# Reading a Designed Interface on Ribosomal Protein L29

## The two chains and the site

Target, 50S ribosomal protein L29 from a viral metagenome (the sequence may be one domain of it): MTTNNAEDIIKLSKADKLKILKELIDQTRASIHTGLLKERFWRRKAISDGRPAEMMLAQQGADIKKQVEWLGFLEEIAKEPEGKE

Starting design, a 94-residue minibinder: SYLALAETFEEIDEILKNHPEIEQLRAKNTAIDVIEMLAIQKEKGILTKEDLEGIKKIFEVALKTLEGKDEKLVKEVEKNLKIVEEMIKEKENN

Here is the predicted structure of the unmutated complex.
């Protein structure tokens, strides 16, 4: 059963927090690779379809940028020595 | 436009410097796709000088990223970069 005590949830061990962080990093990397394939799809379509495909390509590029920024943040957090908690 | 694409490619490539496997894959994908687009659009005669300058910038970034990593693609990019530079010179003489 899930606990109703927010303090119990917050008290995850350092090892558990690092495991969750590792999983998030892996998921973010997988999302970026999917985005790169979508970027190729839209780039190739821009040859034939022009402006509509170019708009989708630009959106896909922006999505990749956001995921890479998120990945960078997660990796910075993973490198931090554990502060006092 | 190719200039806008080049600026975005350069920006994302800079962000990816701490993730070289992703950087290289994206650079390879972009170079291959732009080489194919260049071949098609050159044949149609629809590339502007601004398009060619964007393609040139894209190829230059790809060369920096792929140097020593994918010799075959680097040679193909260099070949196409020379073609683009010649096409730019032709438009400057109009």
């Amino acid at each position: 059963m899930t606990t109703n005590n927010a303090e119990d949830i917050i008290k995850l061990s350092k090892a558990d927090k690092l495991k969750i962080l590792k999983e998030l990093i892996d998921q973010t990397r997988a999302s970026i690779h999917t985005g790169l394939l979508k970027e190729r799809f839209w780039r190739r379509k821009a040859i034939s379809d022009g402006r509509p495909a170019e708009m989708m390509l630009a959106q896909q590029g922006a999505d990749i940028k956001k995921q890479v920024e998120w990945l960078g943040f997660l990796e910075e957090i993973a490198k931090e020595p554990e502060g006092k908690e | 436009s190719y200039l806008a694409l080049a600026e975005t490619f350069e920006e994302i490539d800079e962000i990816l410097k701490n993730h070289p496997e992703i950087e290289q894959l994206r650079a390879k994908n972009t170079a291959i796709d732009v080489i194919e687009m260049l071949a098609i659009q050159k044949e149609k005669g629809i590339l502007t000088k601004e398009d060619l300058e964007g393609i040139k910038k894209i190829f230059e970034v790809a060369l920096k990223t792929l140097e020593g990593k994918d010799e075959k693609l680097v040679k193909e990019v260099e070949k196409n970069l020379k073609i683009v530079e010649e096409m730019i010179k032709e438009k400057e003489n109009n």

Every structure and outcome below is computed; no laboratory measurement of binding stands behind any of them.

The target's site lies mostly on helices and mixes two kinds of surface. Greasy side chains, among them Ile32, Leu36, Ile47, Val68 and Leu71, sit close to charged ones: the basic Arg40, Arg43, Arg44 and Lys65, and the acidic Glu39 and Glu75.

The binder meets this site with a loop and its second helix. In the loop, Ile12, Ile15, Leu16 and His19 lie against Gly61, Lys65, Val68, Leu71 and Glu75, while Glu11 pairs with Lys65. Along helix 2, Ile22 and Leu25 cover Ile32 and Leu36, Arg26 pairs with Glu39, Asp33 faces the three arginines, and Met37 reaches Ile47.

## Helix 2 and the loop beside it

Trial 1 combines I22M, D33S and M37L, all on the binder's helix 2. Ile22 rests on the target's Ile32, Asp33 forms salt bridges with Arg40, Arg43 and Arg44, and Met37 covers Ile47. The set is predicted to be strongly damaging, and the starting design remains the running best. The model no longer settles on a docked arrangement, so there are no new contacts to read. Serine's lack of charge may matter beside three arginines, but the three mutations cannot be separated.

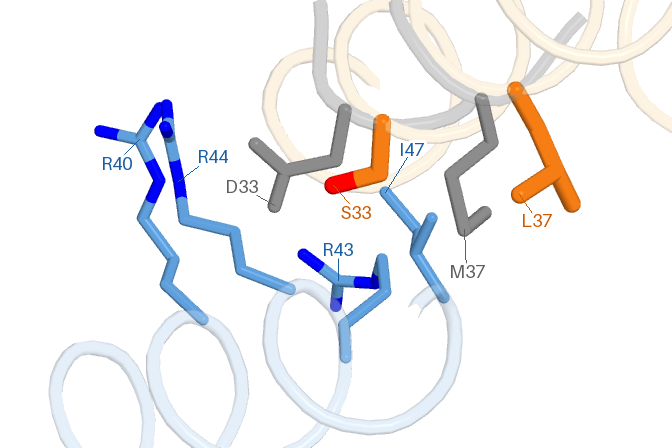
D33S and M37L near the target's Arg40, Arg43, Arg44 and Ile47, with the variant laid onto the earlier design's pose; the old side chains are gray, the new ones orange and the target's residues blue. Each close-up shows one of several predicted models, with close polar atoms joined by dashes; the text goes by what most predictions agree on, which may be fewer bonds.

Trial 2 pairs I15H in the loop with T30D on helix 2. Ile15 lies against the target's Lys65 and Val68, while Thr30 only grazes Arg43. This pair, too, is predicted to be strongly damaging; the running best stands. The docked arrangement is again lost. Histidine is more polar than isoleucine and probably suits Val68 less well, though T30D may share the blame.

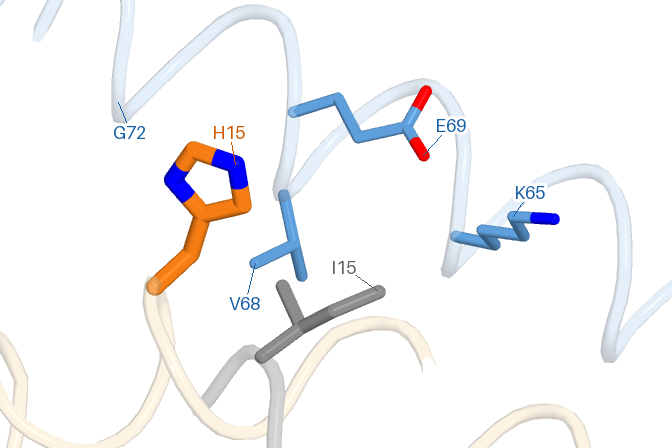
I15H near the target's Lys65, Val68, Glu69 and Gly72.

Trial 3 brings I15Q, L25S and D33E. Ile15 has the contacts just described, Leu25 covers the target's Leu36, and Asp33 holds the arginine cluster. Prediction calls the combination strongly damaging, and the running best is unchanged. No reliable placement survives. Two greasy side chains have become polar, a likely cost against Val68 and Leu36. D33E keeps its negative charge but is longer, and its own effect is hidden.

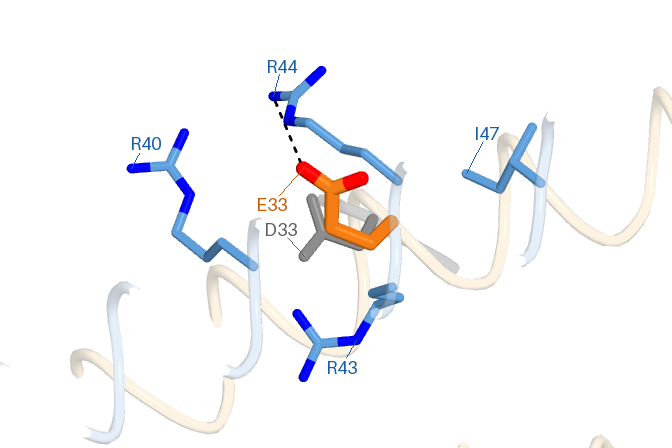
D33E near the target's Arg40, Arg43, Arg44 and Ile47.

Trial 4 tests I12L, L16T and D33N. In the loop, Ile12 sits on the target's Gly61 and Leu16 on Val68; on helix 2, Asp33 again bridges to the arginines. The set is predicted to be strongly damaging and is not carried forward. With no dependable pose, the contacts cannot assign a cause. One plausible contributor is D33N, which keeps nearly the same size but removes the negative charge.

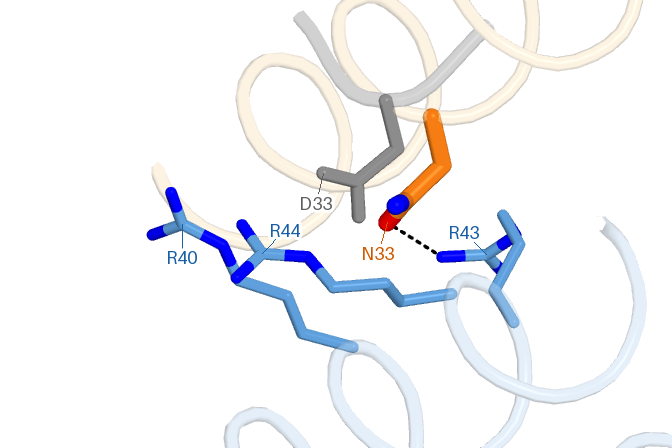
D33N near the target's Arg40, Arg43 and Arg44.

Trial 5 joins I22K and E36D on helix 2. Ile22 covers the target's Ile32, and Glu36 forms a salt bridge with Arg44. The outcome is another strongly damaging prediction, leaving the running best in place. The binding arrangement is not recovered. Lysine puts a charge where a greasy side chain met Ile32, which is the likelier problem; E36D keeps its charge and is only shorter.

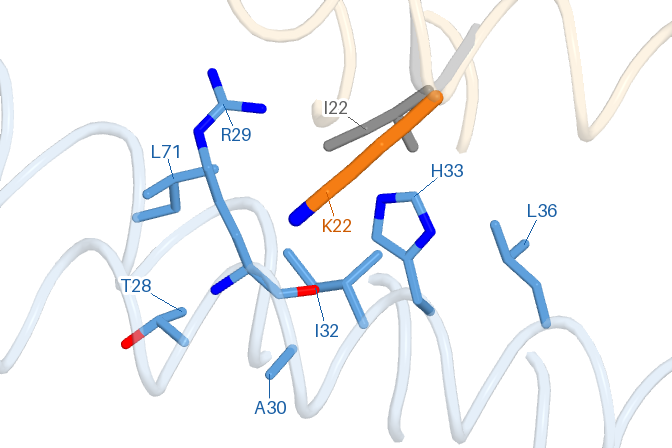
I22K near the target's Thr28, Arg29, Ala30, Ile32, His33, Leu36 and Leu71, with the variant laid onto the earlier design's pose.

## Position 30, opposite Arg43

Trial 6 makes a single mutation, T30L, in the middle of helix 2. Thr30 has only slight contact with the target's Arg43. Alone, T30L is predicted to be plainly advantageous, and it becomes the new running best. Leu30 now lies firmly against Arg43, and the binder's Leu5 gains contact with Ile47. In exchange, Glu11 loses Lys65 and Asp33 loses some contact with Arg43. A likely reason is that the larger, greasier leucine covers the carbon-rich part of the arginine side chain.

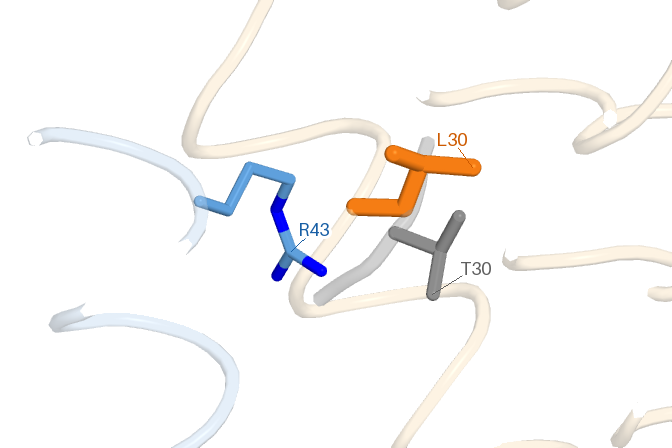
T30L beside the target's Arg43.

## Along helix 2, from Ile22 to Ile32

Trial 7 sets I22V, R26N and I32N into the running best. Ile22 covers the target's Ile32, Arg26 lies along Leu36 and Glu39 and pairs with Glu39, and Ile32 of the binder just reaches Arg40. Together they are predicted to be strongly damaging, so the running best is kept. The model finds no trustworthy pose. R26N removes the positive charge facing Glu39, a probable loss, but the other two mutations may contribute.

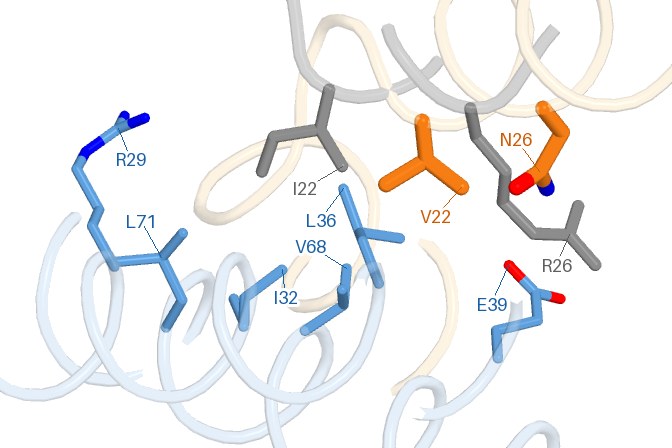
R26N and I22V near the target's Arg29, Ile32, Leu36, Glu39, Val68 and Leu71, with the variant laid onto the earlier design's pose.

Trial 8 combines L5W on helix 1 with R26A and N29R on helix 2. Leu5 touches the target's Arg43 and Ile47, Arg26 pairs with Glu39, and Asn29 rests on Arg40. The prediction is strongly damaging, and nothing is carried forward. Docking is no longer resolved. N29R would bring a positive charge towards Arg40, R26A gives up the partner of Glu39, and L5W adds bulk; any of these could hurt.

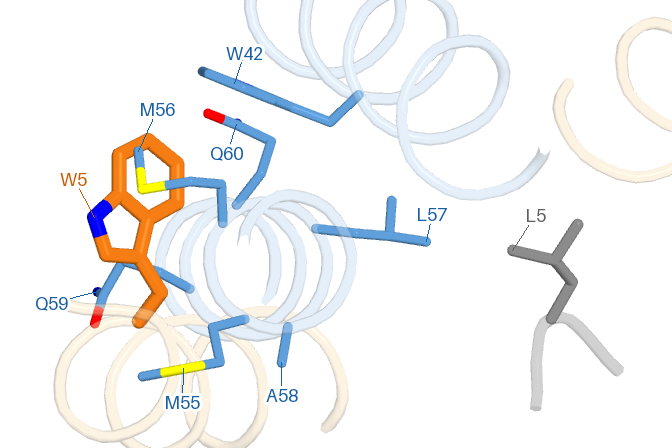
L5W near the target's Trp42, Met55, Met56, Leu57, Ala58, Gln59 and Gln60, with the variant laid onto the earlier design's pose.

Trial 9 isolates I32L. The binder's Ile32 makes only marginal contact with the target's Arg40. This mutation is predicted to be tolerated, with essentially no change, and the running best keeps Ile32. Leu32 has the same marginal contact. Swapping one greasy side chain for another of equal size at the edge of the interface plausibly changes little.

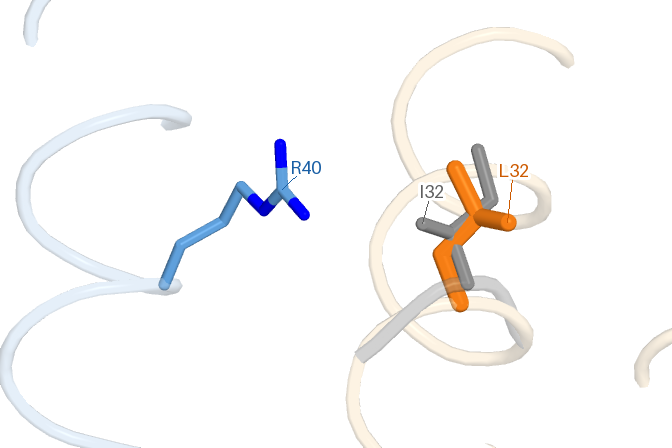
I32L beside the target's Arg40.

## The arginine cluster and the binder's first helix

Trial 10 changes two helix 2 positions, D33E and M37E. Asp33 makes salt bridges with the target's Arg40, Arg43 and Arg44, and Met37 covers Ile47. The pair is predicted to be strongly damaging, and the running best stays. No pose can be relied on. M37E sets a charge where a greasy side chain met Ile47, a likely penalty, while D33E preserves charge and alters length. Their shares remain unknown.

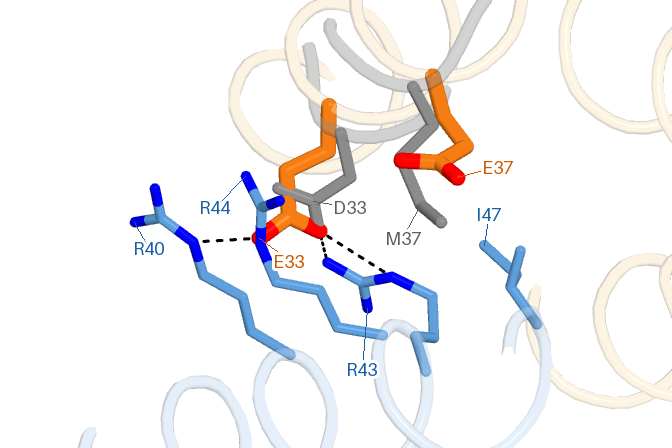
D33E and M37E near the target's Arg40, Arg43, Arg44 and Ile47.

Trial 11 gathers S1N, R26E and L30A. The backbone of Ser1 hydrogen-bonds to the target's Glu54, Arg26 pairs with Glu39, and Leu30 covers Arg43. Its prediction is strongly damaging; the running best holds. The docked state is lost. R26E is the natural suspect, since it points a negative charge at Glu39, but L30A also shrinks a useful side chain.

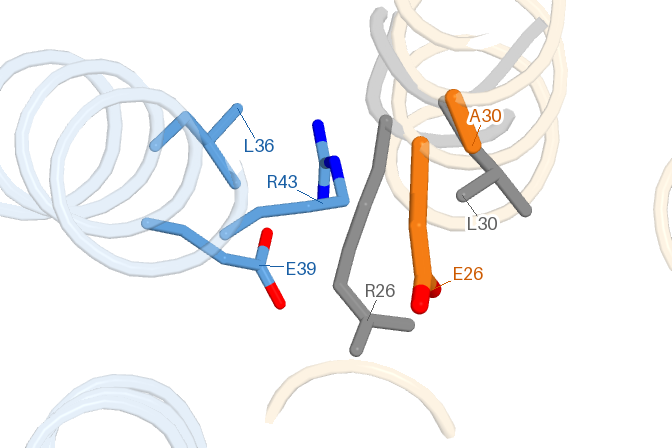
R26E and L30A near the target's Leu36, Glu39 and Arg43, with the variant laid onto the earlier design's pose.

Trial 12 comprises L5I, E21D and L30T, the last restoring the starting residue. Leu5 lies on the target's Arg43 and Ile47, Glu21 pairs with Arg29, and Leu30 covers Arg43. The set is predicted to be strongly damaging and is dropped. No settled pose emerges. Threonine at position 30 did allow docking in the starting design, so L30T alone seems an incomplete explanation; the contacts offer no better one.

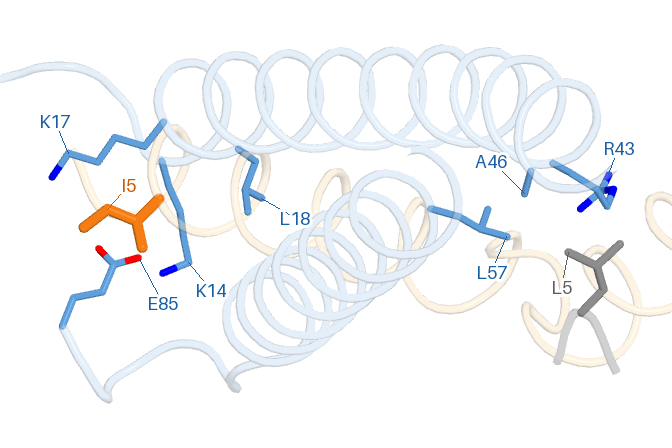
L5I near the target's Lys14, Lys17, Leu18, Arg43, Ala46, Leu57 and Glu85, with the variant laid onto the earlier design's pose.

## Helix 1, the loop and the edges of helix 2

Trial 13 joins T8Q on helix 1, I12V in the loop and A39K on helix 2. Thr8 and Ala39 have no steady target contact, and Ile12 sits on Gly61. Together they are predicted to be plainly advantageous and become the new running best. Gln8 now reaches the target's Ala58, perhaps because it is longer than threonine. Val12 lets go of Gly61, and Lys39 still touches nothing steadily. Elsewhere, Leu5 gains Leu57, Ile15 gains Glu69 and Ile22 gains Val68, while Glu36 loses its salt bridge with Arg44. Credit belongs to the set.

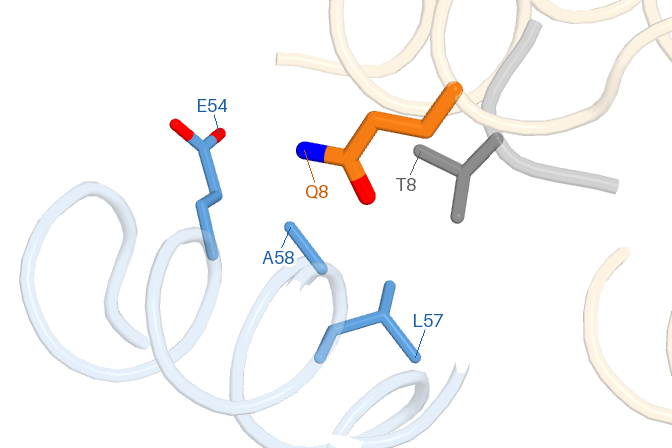
T8Q near the target's Glu54, Leu57 and Ala58.

Trial 14 applies Q8I, L16V and L30D. Gln8 touches the target's Ala58, Leu16 touches Val68, and Leu30 covers Arg43. The set is predicted to be strongly damaging, so the running best is retained. This time the pose holds. Ile8 and Val16 keep their predecessors' contacts, and Asp30 even bridges to Arg43, but it also lies close to the like-charged Glu39. That repulsion may contribute, along with Ile22's lost contact with Val68.

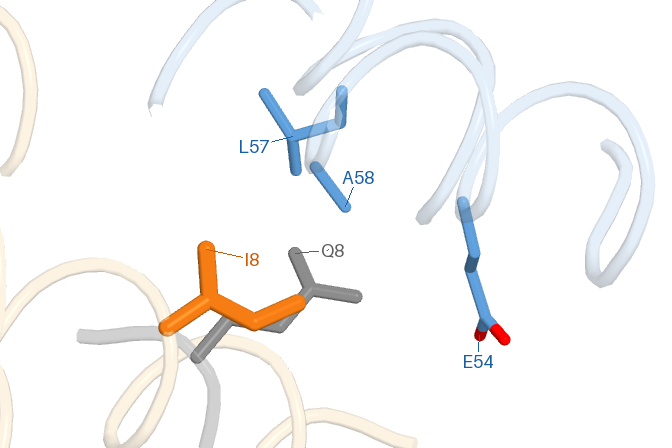
Q8I near the target's Glu54, Leu57 and Ala58.

Trial 15 makes F9A on helix 1 with E21H and E36Q on helix 2. Phe9 brushes the target's Arg43, Glu21 pairs with Arg29, and Glu36 has faint contact with Arg44. The prediction is damaging, though less severely than in trial 14, and the running best remains. Gln36 gains a hydrogen bond to Arg44, but Ala9 and His21 make no steady contact. Losing the negative charge opposite Arg29 is one plausible cost.

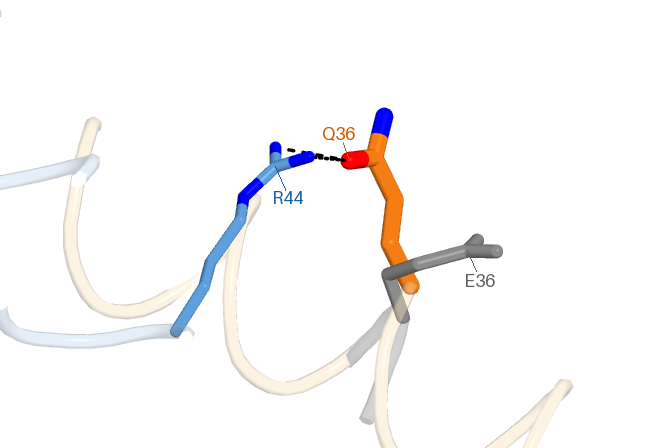
E36Q beside the target's Arg44.

Trial 16 groups L16V, E21D and L30R. Leu16 lies on the target's Val68, Glu21 pairs with Arg29, and Leu30 covers Arg43. As a set they are predicted to be tolerated, about level with the running best, which is not replaced. Asp21 keeps the salt bridge, Arg30 still lies along Arg43, and Val16 has a weaker hold on Val68. Val12 regains Gly61, whereas Leu5 loses Ile47 and Ser1 its backbone hydrogen bond. A long side chain can perhaps cover Arg43 despite its like charge.

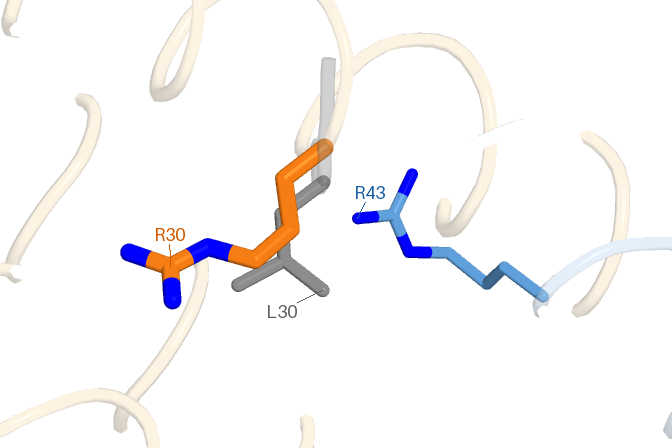
L30R beside the target's Arg43.

## Position 32 and the third helix

Trial 17 combines I32L on helix 2 with L66F on helix 3. Ile32 only skims the target's Arg40 and Arg44, and Leu66 has no steady target contact. The pair is predicted to be plainly advantageous and becomes the new running best. Yet Leu32 keeps the same faint contacts, Phe66 gains none, and Leu5 and Gln8 lose Leu57 and Ala58. The contacts do not explain the gain. I32L alone was neutral in an earlier background, so L66F or the combination may matter.

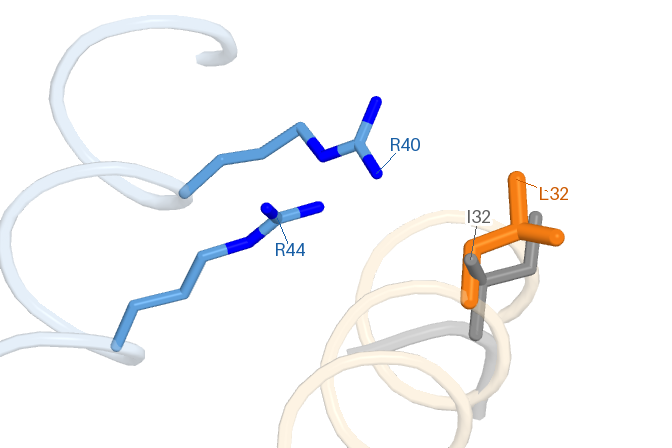
I32L near the target's Arg40 and Arg44.

Trial 18 puts together L5N, I15V and D33N. Leu5 covers the target's Arg43 and Ile47, Ile15 touches Lys65, Val68 and Glu69, and Asp33 bridges to all three arginines. The set is predicted to be strongly damaging, and the running best stands. The docked arrangement disappears. D33N removes the charge facing the arginines and L5N places a polar group near Ile47; both are plausible causes, neither proven.

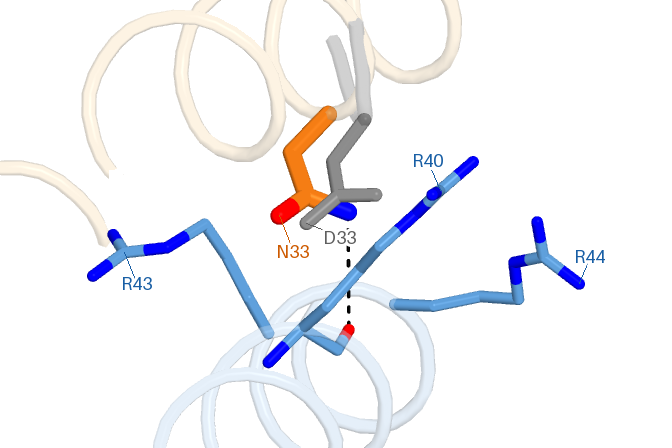
D33N near the target's Arg40, Arg43 and Arg44.

The overall best is therefore the design from trial 17, predicted to be far better than the start. It carries T8Q, I12V, T30L, I32L, A39K and L66F: SYLALAEQFEEVDEILKNHPEIEQLRAKNLALDVIEMLKIQKEKGILTKEDLEGIKKIFEVALKTFEGKDEKLVKEVEKNLKIVEEMIKEKENN

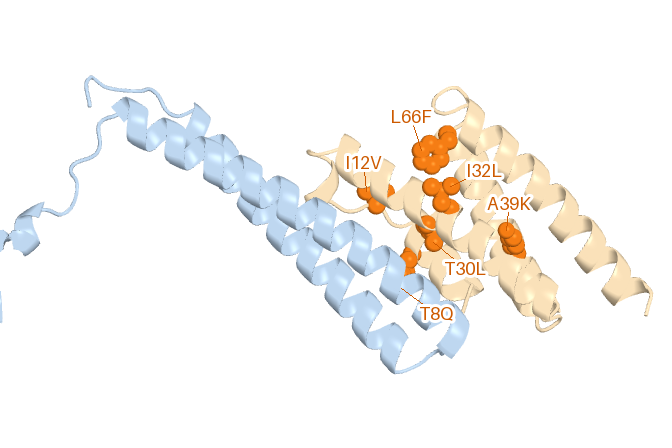
The whole final complex, with the target in pale blue, the binder in pale orange and the side chains that differ from the start as orange spheres.

## What this target wants from a binder

The predictions favor a binder that matches both characters of the site. Opposite Arg40, Arg43 and Arg44, they favor keeping Asp33. Serine, asparagine and even glutamate there appear only in strongly damaging sets, though never alone, so the warning is firm but not isolated. Arg26 is similar: it faces Glu39, and its neutral or acidic replacements all occur in failing combinations.

The greasy patches call for greasy side chains. Ile22 and Leu25 serve Ile32 and Leu36, Ile15 serves Val68, and Leu5 and Met37 serve Ile47. Polar or charged substitutes are best avoided here. Similar-sized greasy ones are not proven safe either, since I22V, I15V, M37L and L5I all sit in failing sets. Position 16 seems more forgiving, as valine is tolerated there within one set.

Position 30 gives the clearest lesson, because T30L was tested alone: a larger greasy side chain over Arg43 is favored. Arginine is tolerated in company, while aspartate appears only in damaging sets, even when it bridges to Arg43. At position 21, an acid facing Arg29 is the cautious choice.

At the margins, leucine is acceptable at position 32. The benefits seen with T8Q, I12V and A39K, and with I32L and L66F, belong to their combinations. L66F is also a reminder that a predicted gain need not come with a visible new contact.